A helical minibinder against a Flavobacterium XRE family regulator

Our starting design is a 91-residue minibinder that lays two helices along a helical stretch of its target, an XRE family transcriptional regulator from Flavobacterium.

The target: MTSYAIKNNIKSIRELNNYTQYYMAEELGITQAGYCKLEKGKTDLSFAKLEKIAQILECTVETILNFDHKGYVNSFKQVKNNESIHHQNSNVMKLYEDKIQLLELLLNKTDLELKLYKTKYGRL

The starting binder: SDAAELVAIMKKYLSILRRLARLVKSISIPKENLKILKRAARILRRIKKRYQEEKARVKKLGMKGEPRRVLRQMKRAMKKVKRLLKEKFSQ

Predicted complex (target, then binder):
Amino acid sequence: MTSYAIKNNIKSIRELNNYTQYYMAEELGITQAGYCKLEKGKTDLSFAKLEKIAQILECTVETILNFDHKGYVNSFKQVKNNESIHHQNSNVMKLYEDKIQLLELLLNKTDLELKLYKTKYGRL
Amino acid sequence: SDAAELVAIMKKYLSILRRLARLVKSISIPKENLKILKRAARILRRIKKRYQEEKARVKKLGMKGEPRRVLRQMKRAMKKVKRLLKEKFSQ
């Protein structure tokens, strides 16, 4: 996977989330110009920064790395050629799965925190 | 303190609810995502149970201020998720 391929995947996933470059930059704690350079492949993308981007996009690093940018773009071209696309794109299904799995994980952790809180105050 | 710890935990549930609403709203083809929608409904039911338990305790102990405010925010967020789920299951 080339550096440009990963950054194209990030752009596609950001657009699928309806996030602006400004929003991504704000969440990363950098300037919008800095984020723009990152998406264009003009700055290095460390694994730590990739992990932060995945968190903001509510998906896994694996989903970003495995995202089929070319297949995603081709689905738009099929629509322009009047081909039917009633079926949901597999990239979108993976993003939904990542999001719901993350929420289930966060819920399990929060339920544990509540249980510990209840124990601390003699309710369990 | 007891109230501060409760508020911190309830804010985490609130964050989950808001993100859940965004996910449910984003699903454009509900019939192909029934499994995801059912999991979202289960998350809502689990949080509603916790909400009801803590609302009762906040009332019993007479907690005022921030604990009551965050619980009201949770109630509104749960209503939004429920509405979105109803809309998606009807499509």

The binder's first helix runs from target Y121 back to Y96, and after a loop near target Q88, its second helix returns alongside. Between them lie the target's I100, L103, L107 and L114, flanked by charged residues. All structures and binding effects here come from calculation rather than experiment. Every mutation is in the binder, and each mutant is compared with the baseline, the best design so far.

1. We begin with L23F/I29V. Binder L23 rests on target Y96, K99 and I100, and I29 on target Q88. Predicted binding is about the same, so the baseline stays. F23 keeps those neighbours and adds target L103, while V29 loses steady contact. There seems to be room for a larger hydrophobic group at 23.

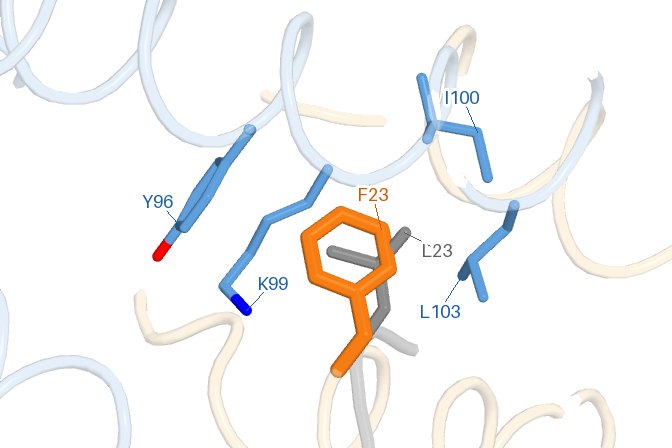
L23F beside target Y96, K99, I100 and L103, with the old side chain gray, the new one orange and target residues blue. Dashes in these pictures mark polar contacts in a single prediction; the text counts only contacts that most of the models share.

2. In M10K/E32T, binder M10 only grazes target L114, while E32 touches target H87 and hydrogen-bonds to the Q88 backbone. The modelled interaction hardly changes. K10 has no steady partner, T32 bonds to target N89, and some distant contacts lapse, including binder E5's salt bridge to target K120. These peripheral contacts appear adaptable.

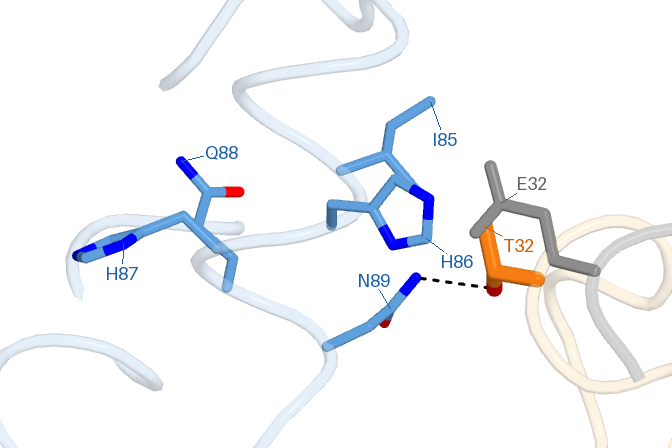
E32T beside target H87, Q88 and N89.

3. Next comes I9M/E53Q. Binder I9 sits against target E113, L114 and Y117, and E53 pairs with target K118. Predicted binding holds level. Methionine covers the same patch, and glutamine replaces the salt bridge with a hydrogen bond, so each probably does much the same job.

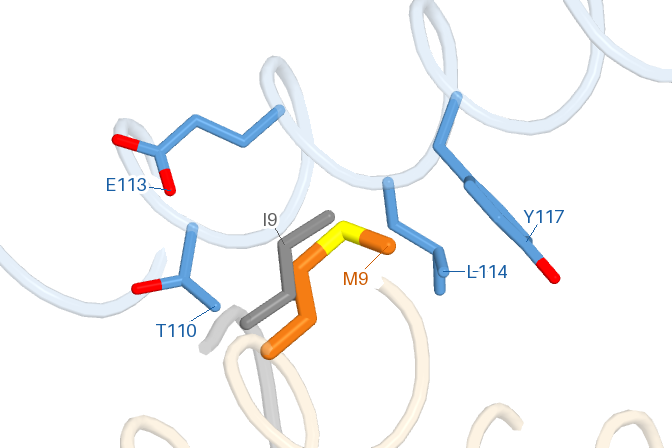
I9M among target T110, E113, L114 and Y117.

4. D2V/R50D alters two charged positions. Binder D2 lies against target Y117 and Y121, hydrogen-bonding to the former; R50 pairs with target D111 and touches L114, close to the positive K118. The modelled interaction is essentially unchanged. V2 keeps the tyrosine packing and bonds to Y117 through its backbone. D50 still touches L114 but faces D111 with like charge, suggesting that the salt bridge is dispensable.

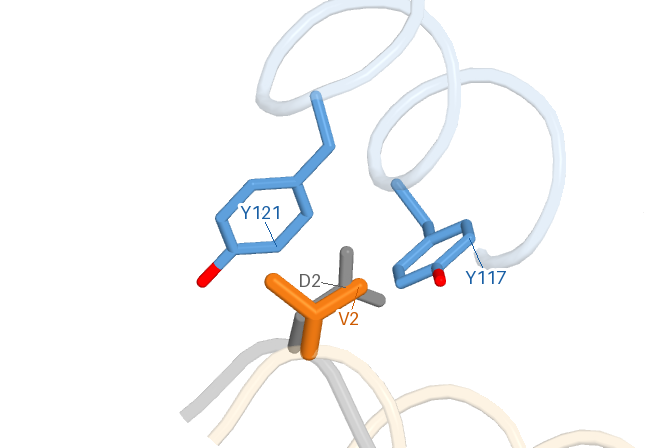
D2V beside target Y117 and Y121.

5. Now take D2E/S28W. Binder D2 meets those same tyrosines, and S28, in the loop, just brushes target Y96. Predicted binding is stronger, and this becomes the baseline. E2 keeps the tyrosine packing, with a backbone hydrogen bond to Y117, while W28 reaches target F76. The new aromatic contact may help, but neither mutation is tested alone.

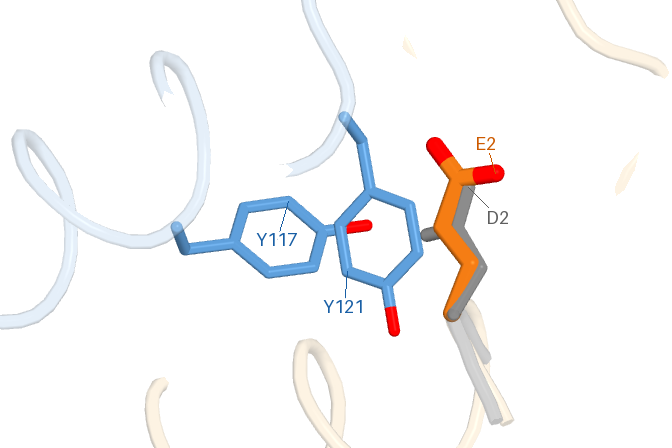
D2E beside target Y117 and Y121.

6. R50L/R57Q replaces two arginines in the second helix. Binder R50 contacts target D111 and L114, while R57 skims target Y117, Y121 and G122. We see no real change in predicted binding. L50 retains L114, Q57 touches target R123, and binder E54 pairs with R123 too. Again, position 50 seems to manage without its salt bridge.

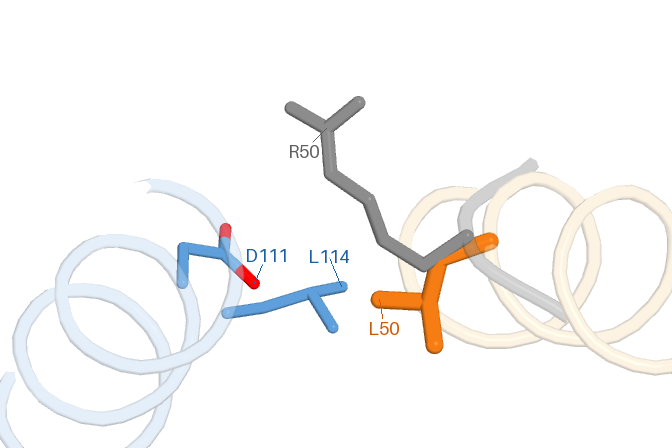
R50L beside target D111 and L114.

7. With E5D/W28L, both side chains shrink. Binder E5 lies on target Y117 and Y121, bonding to Y121 and pairing with K120; W28 touches target F76. The modelled interaction stays comparable. D5 preserves the glutamate's contacts, and L28 trades F76 for a backbone hydrogen bond to target Y96. So the aromatic contact does not look essential.

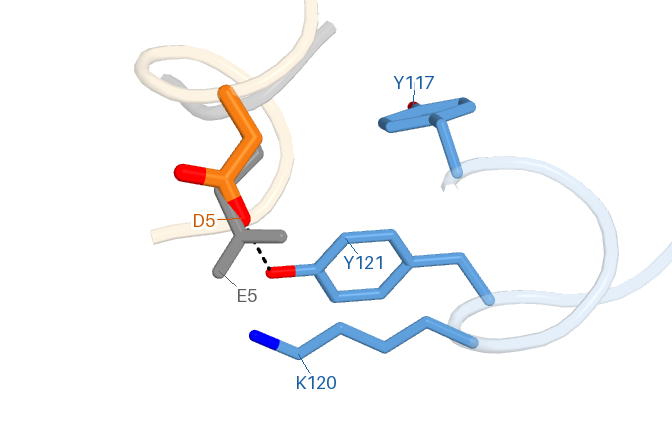
E5D beside target Y117, K120 and Y121.

8. Consider I36W/E53D, where binder I36 sits on target Y96 and I100, and E53 pairs with target K118. Predicted binding comes out much the same. Tryptophan extends to target M93 and E97, hydrogen-bonding to the latter, but the shorter D53 scarcely reaches K118. Gain and loss may cancel, or both may be minor.

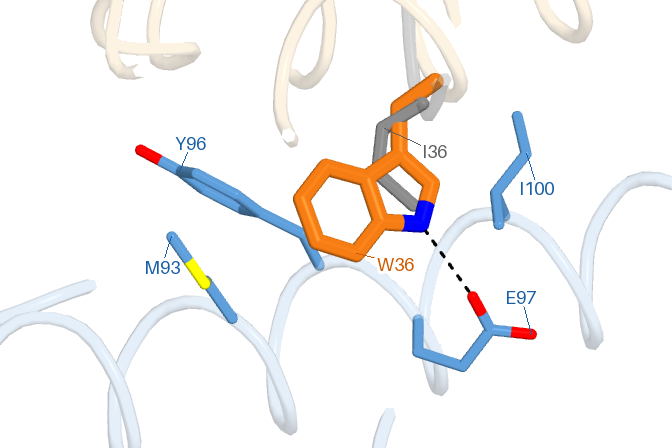
I36W among target M93, Y96, E97 and I100.

9. L20A/I43L takes us to the middle of the interface. Binder L20 touches target L103, and I43 spans target I100, L103, E104 and L107. The modelled interaction is neither stronger nor weaker. A20 nearly loses L103, and L43 lets go of I100. Perhaps the surrounding hydrophobic packing is enough to absorb this trimming.

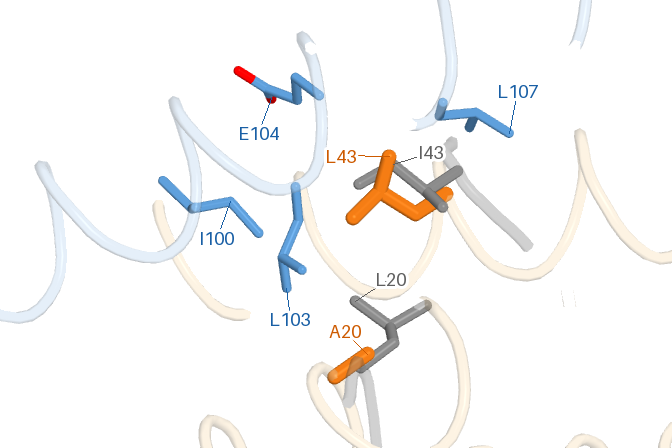
I43L and L20A near target I100, L103, E104 and L107.

10. In K48Q/E54S, binder K48 has no steady target partner, while E54 touches target L114 and pairs with K118. Predicted binding is little affected. Q48 remains uninvolved, and serine loses the salt bridge and most of the packing. New contacts elsewhere, such as binder R57's hydrogen bond to the target Y121 backbone, may compensate.

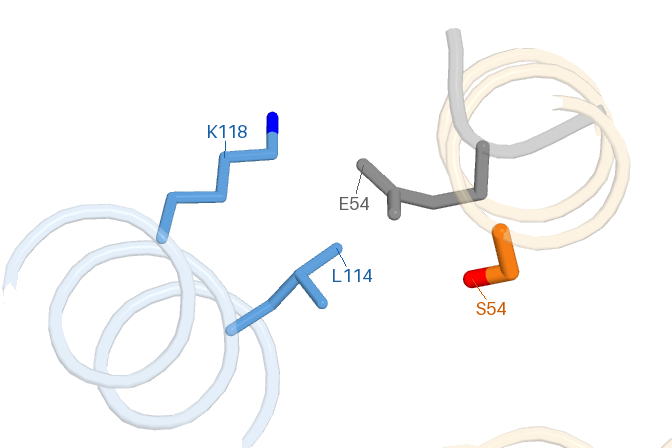
E54S beside target L114 and K118.

11. E5D/I29R revisits binder E5, beside target Y117, K120 and Y121, and I29, against target Q88. The modelled interaction remains about level. Aspartate again keeps its partners, and R29 hydrogen-bonds to target N89. This part of the loop apparently accepts quite different chemistries.

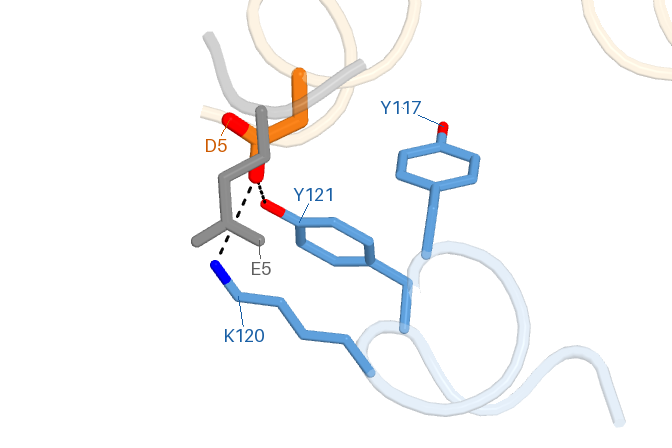
E5D with target Y117, K120 and Y121.

12. Then we have E2R/I16V. Binder E2 lies against target Y117 and Y121, and I16 against target L106 and L107. Predicted binding stays close to the baseline. R2 keeps both tyrosines and adds a hydrogen bond to Y117, while V16 shifts to target L103. With acidic, hydrophobic and basic residues all fitting, charge seems secondary at position 2.

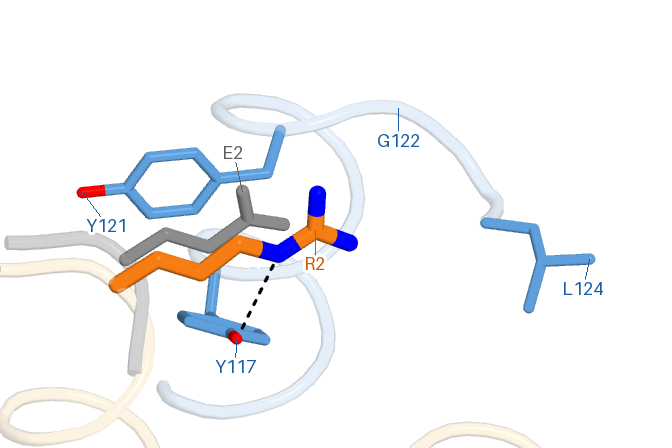
E2R near target Y117, Y121, G122 and L124.

13. In R19V/L23Q, binder R19 pairs with target E58 and touches L103, while L23 sits on target Y96, K99 and I100. Predicted binding is much weaker, and the model cannot place the binder with confidence, so we have no reliable new contacts. A polar amide may suit position 23 poorly, given that leucine and phenylalanine both fit. Valine, which is short and disfavors helices, could also contribute at 19.

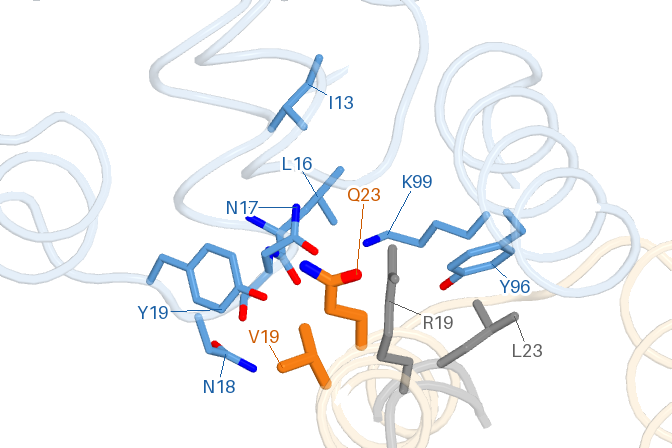
L23Q and R19V, laid onto the earlier design's pose, near target N17, N18, Y19, Y96 and K99.

14. R19Q/R22A changes binder R19 and R22, which both form salt bridges to target E58; R19 also touches target L103. The modelled interaction gets stronger, giving us a new baseline. Q19 keeps L103 and now lies against target K99, hydrogen-bonding to it, while A22 has no steady contact. A neutral amide may suit that lysine better than arginine does, though we cannot separate the two mutations.

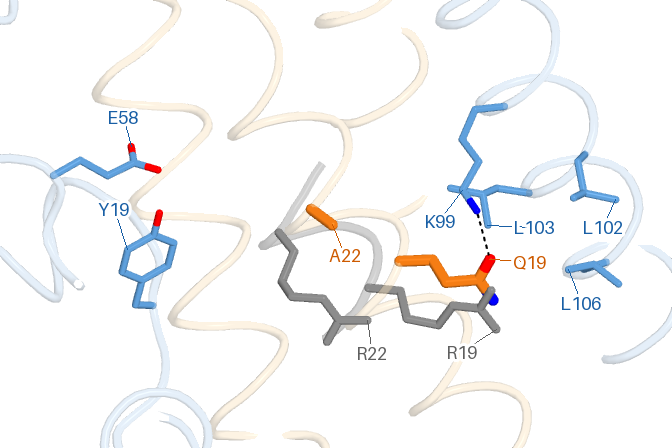
R19Q and R22A near target E58, K99, L102, L103 and L106.

15. K38E/L61R involves two residues of the binder's second helix, neither in steady contact with the target. Predicted binding is far weaker. The new side chains find no partners either, but the pose shifts and binder Q19 loses its hold on target K99. Local contacts do not explain why the binder moves.

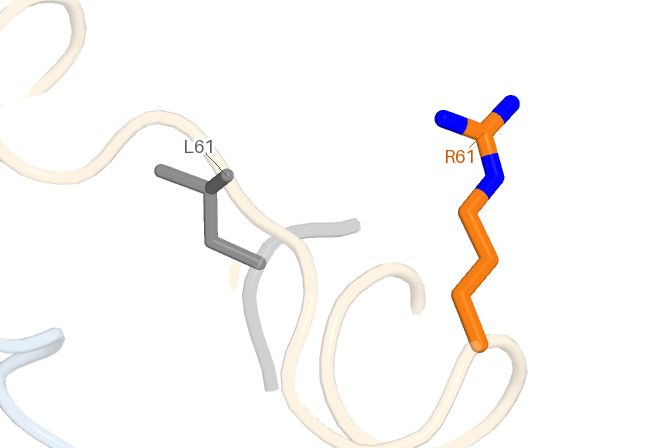
L61R, with the old binder laid onto the new pose and no target residue near enough to draw.

16. K35P/L61R likewise changes two binder residues without steady target contacts. This time the modelled interaction is about equal to the baseline. P35 stays clear, and R61 hydrogen-bonds to the target Y121 backbone. Binder R18 gains a salt bridge to target E27, while binder E54 loses its own to target K118. Since L61R is tolerated here, the previous drop probably involves K38E, alone or in combination.

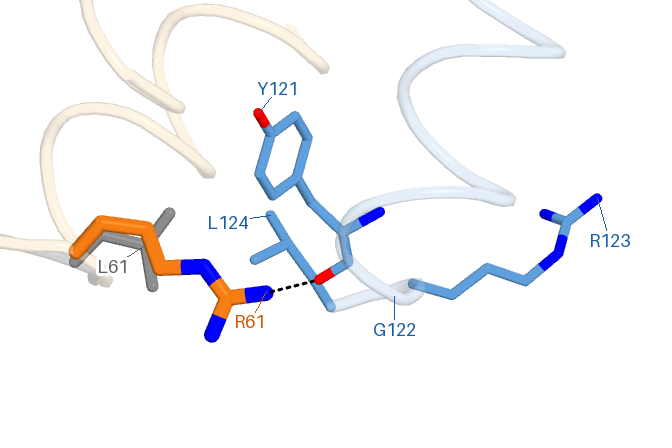
L61R near target Y121, G122, R123 and L124, with the old binder laid onto the new pose.

17. In E32K/L61R, binder E32 now only skims target H87 and Q88, and L61 has no steady partner. Predicted binding shows no clear change. K32 brushes target L16, N17, N89 and M93, and R61 again bonds to the target Y121 backbone. Both contacts are probably too peripheral to matter much.

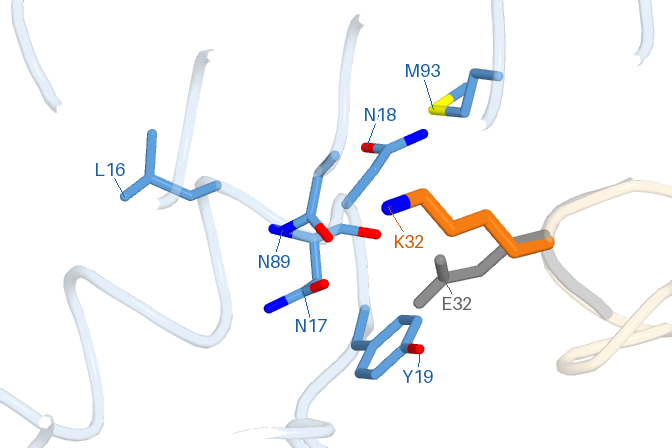
E32K near target L16, N17, N89 and M93, with the old binder laid onto the new pose.

The best design is therefore mutant 14, carrying D2E/R19Q/R22A/S28W. Its predicted binding is much stronger than the starting design's, and its interface is modelled with confidence, although W28's contact with target F76 is no longer a steady feature.

The final binder: SEAAELVAIMKKYLSILRQLAALVKSIWIPKENLKILKRAARILRRIKKRYQEEKARVKKLGMKGEPRRVLRQMKRAMKKVKRLLKEKFSQ

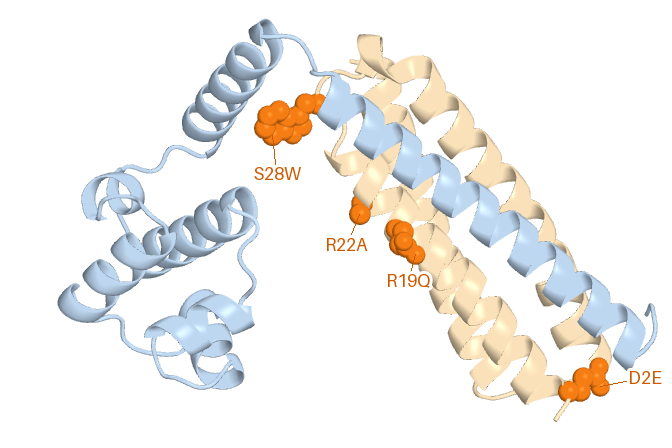
The final complex, with the target pale blue, the binder pale orange and side chains that differ from the start as orange spheres.

So what does this target want? The predictions favor a largely hydrophobic face along its helix from Y96 to Y117, supplied by binder L6, I9, Y13, I16, L20, L23, I36, I43 and I47. Several of these accept other nonpolar side chains, though extra bulk brings no clear gain. Near target K99, the favored combination is glutamine at binder 19, alanine at 22 and a large hydrophobic residue at 23, without salt bridges to target E58.

Along the edges, the model retains an acid at binder 5 for target K120, and basic residues at binder 12, 39 and 46 for target E113, E97/E104 and D111, although those basic residues are never varied. Binder positions 2, 28, 29, 32, 50, 53 and 54 look more permissive. The predictions argue against R19V/L23Q and K38E/L61R, so treat a polar residue at 23 or an acid at 38 with caution, remembering that neither is tested alone.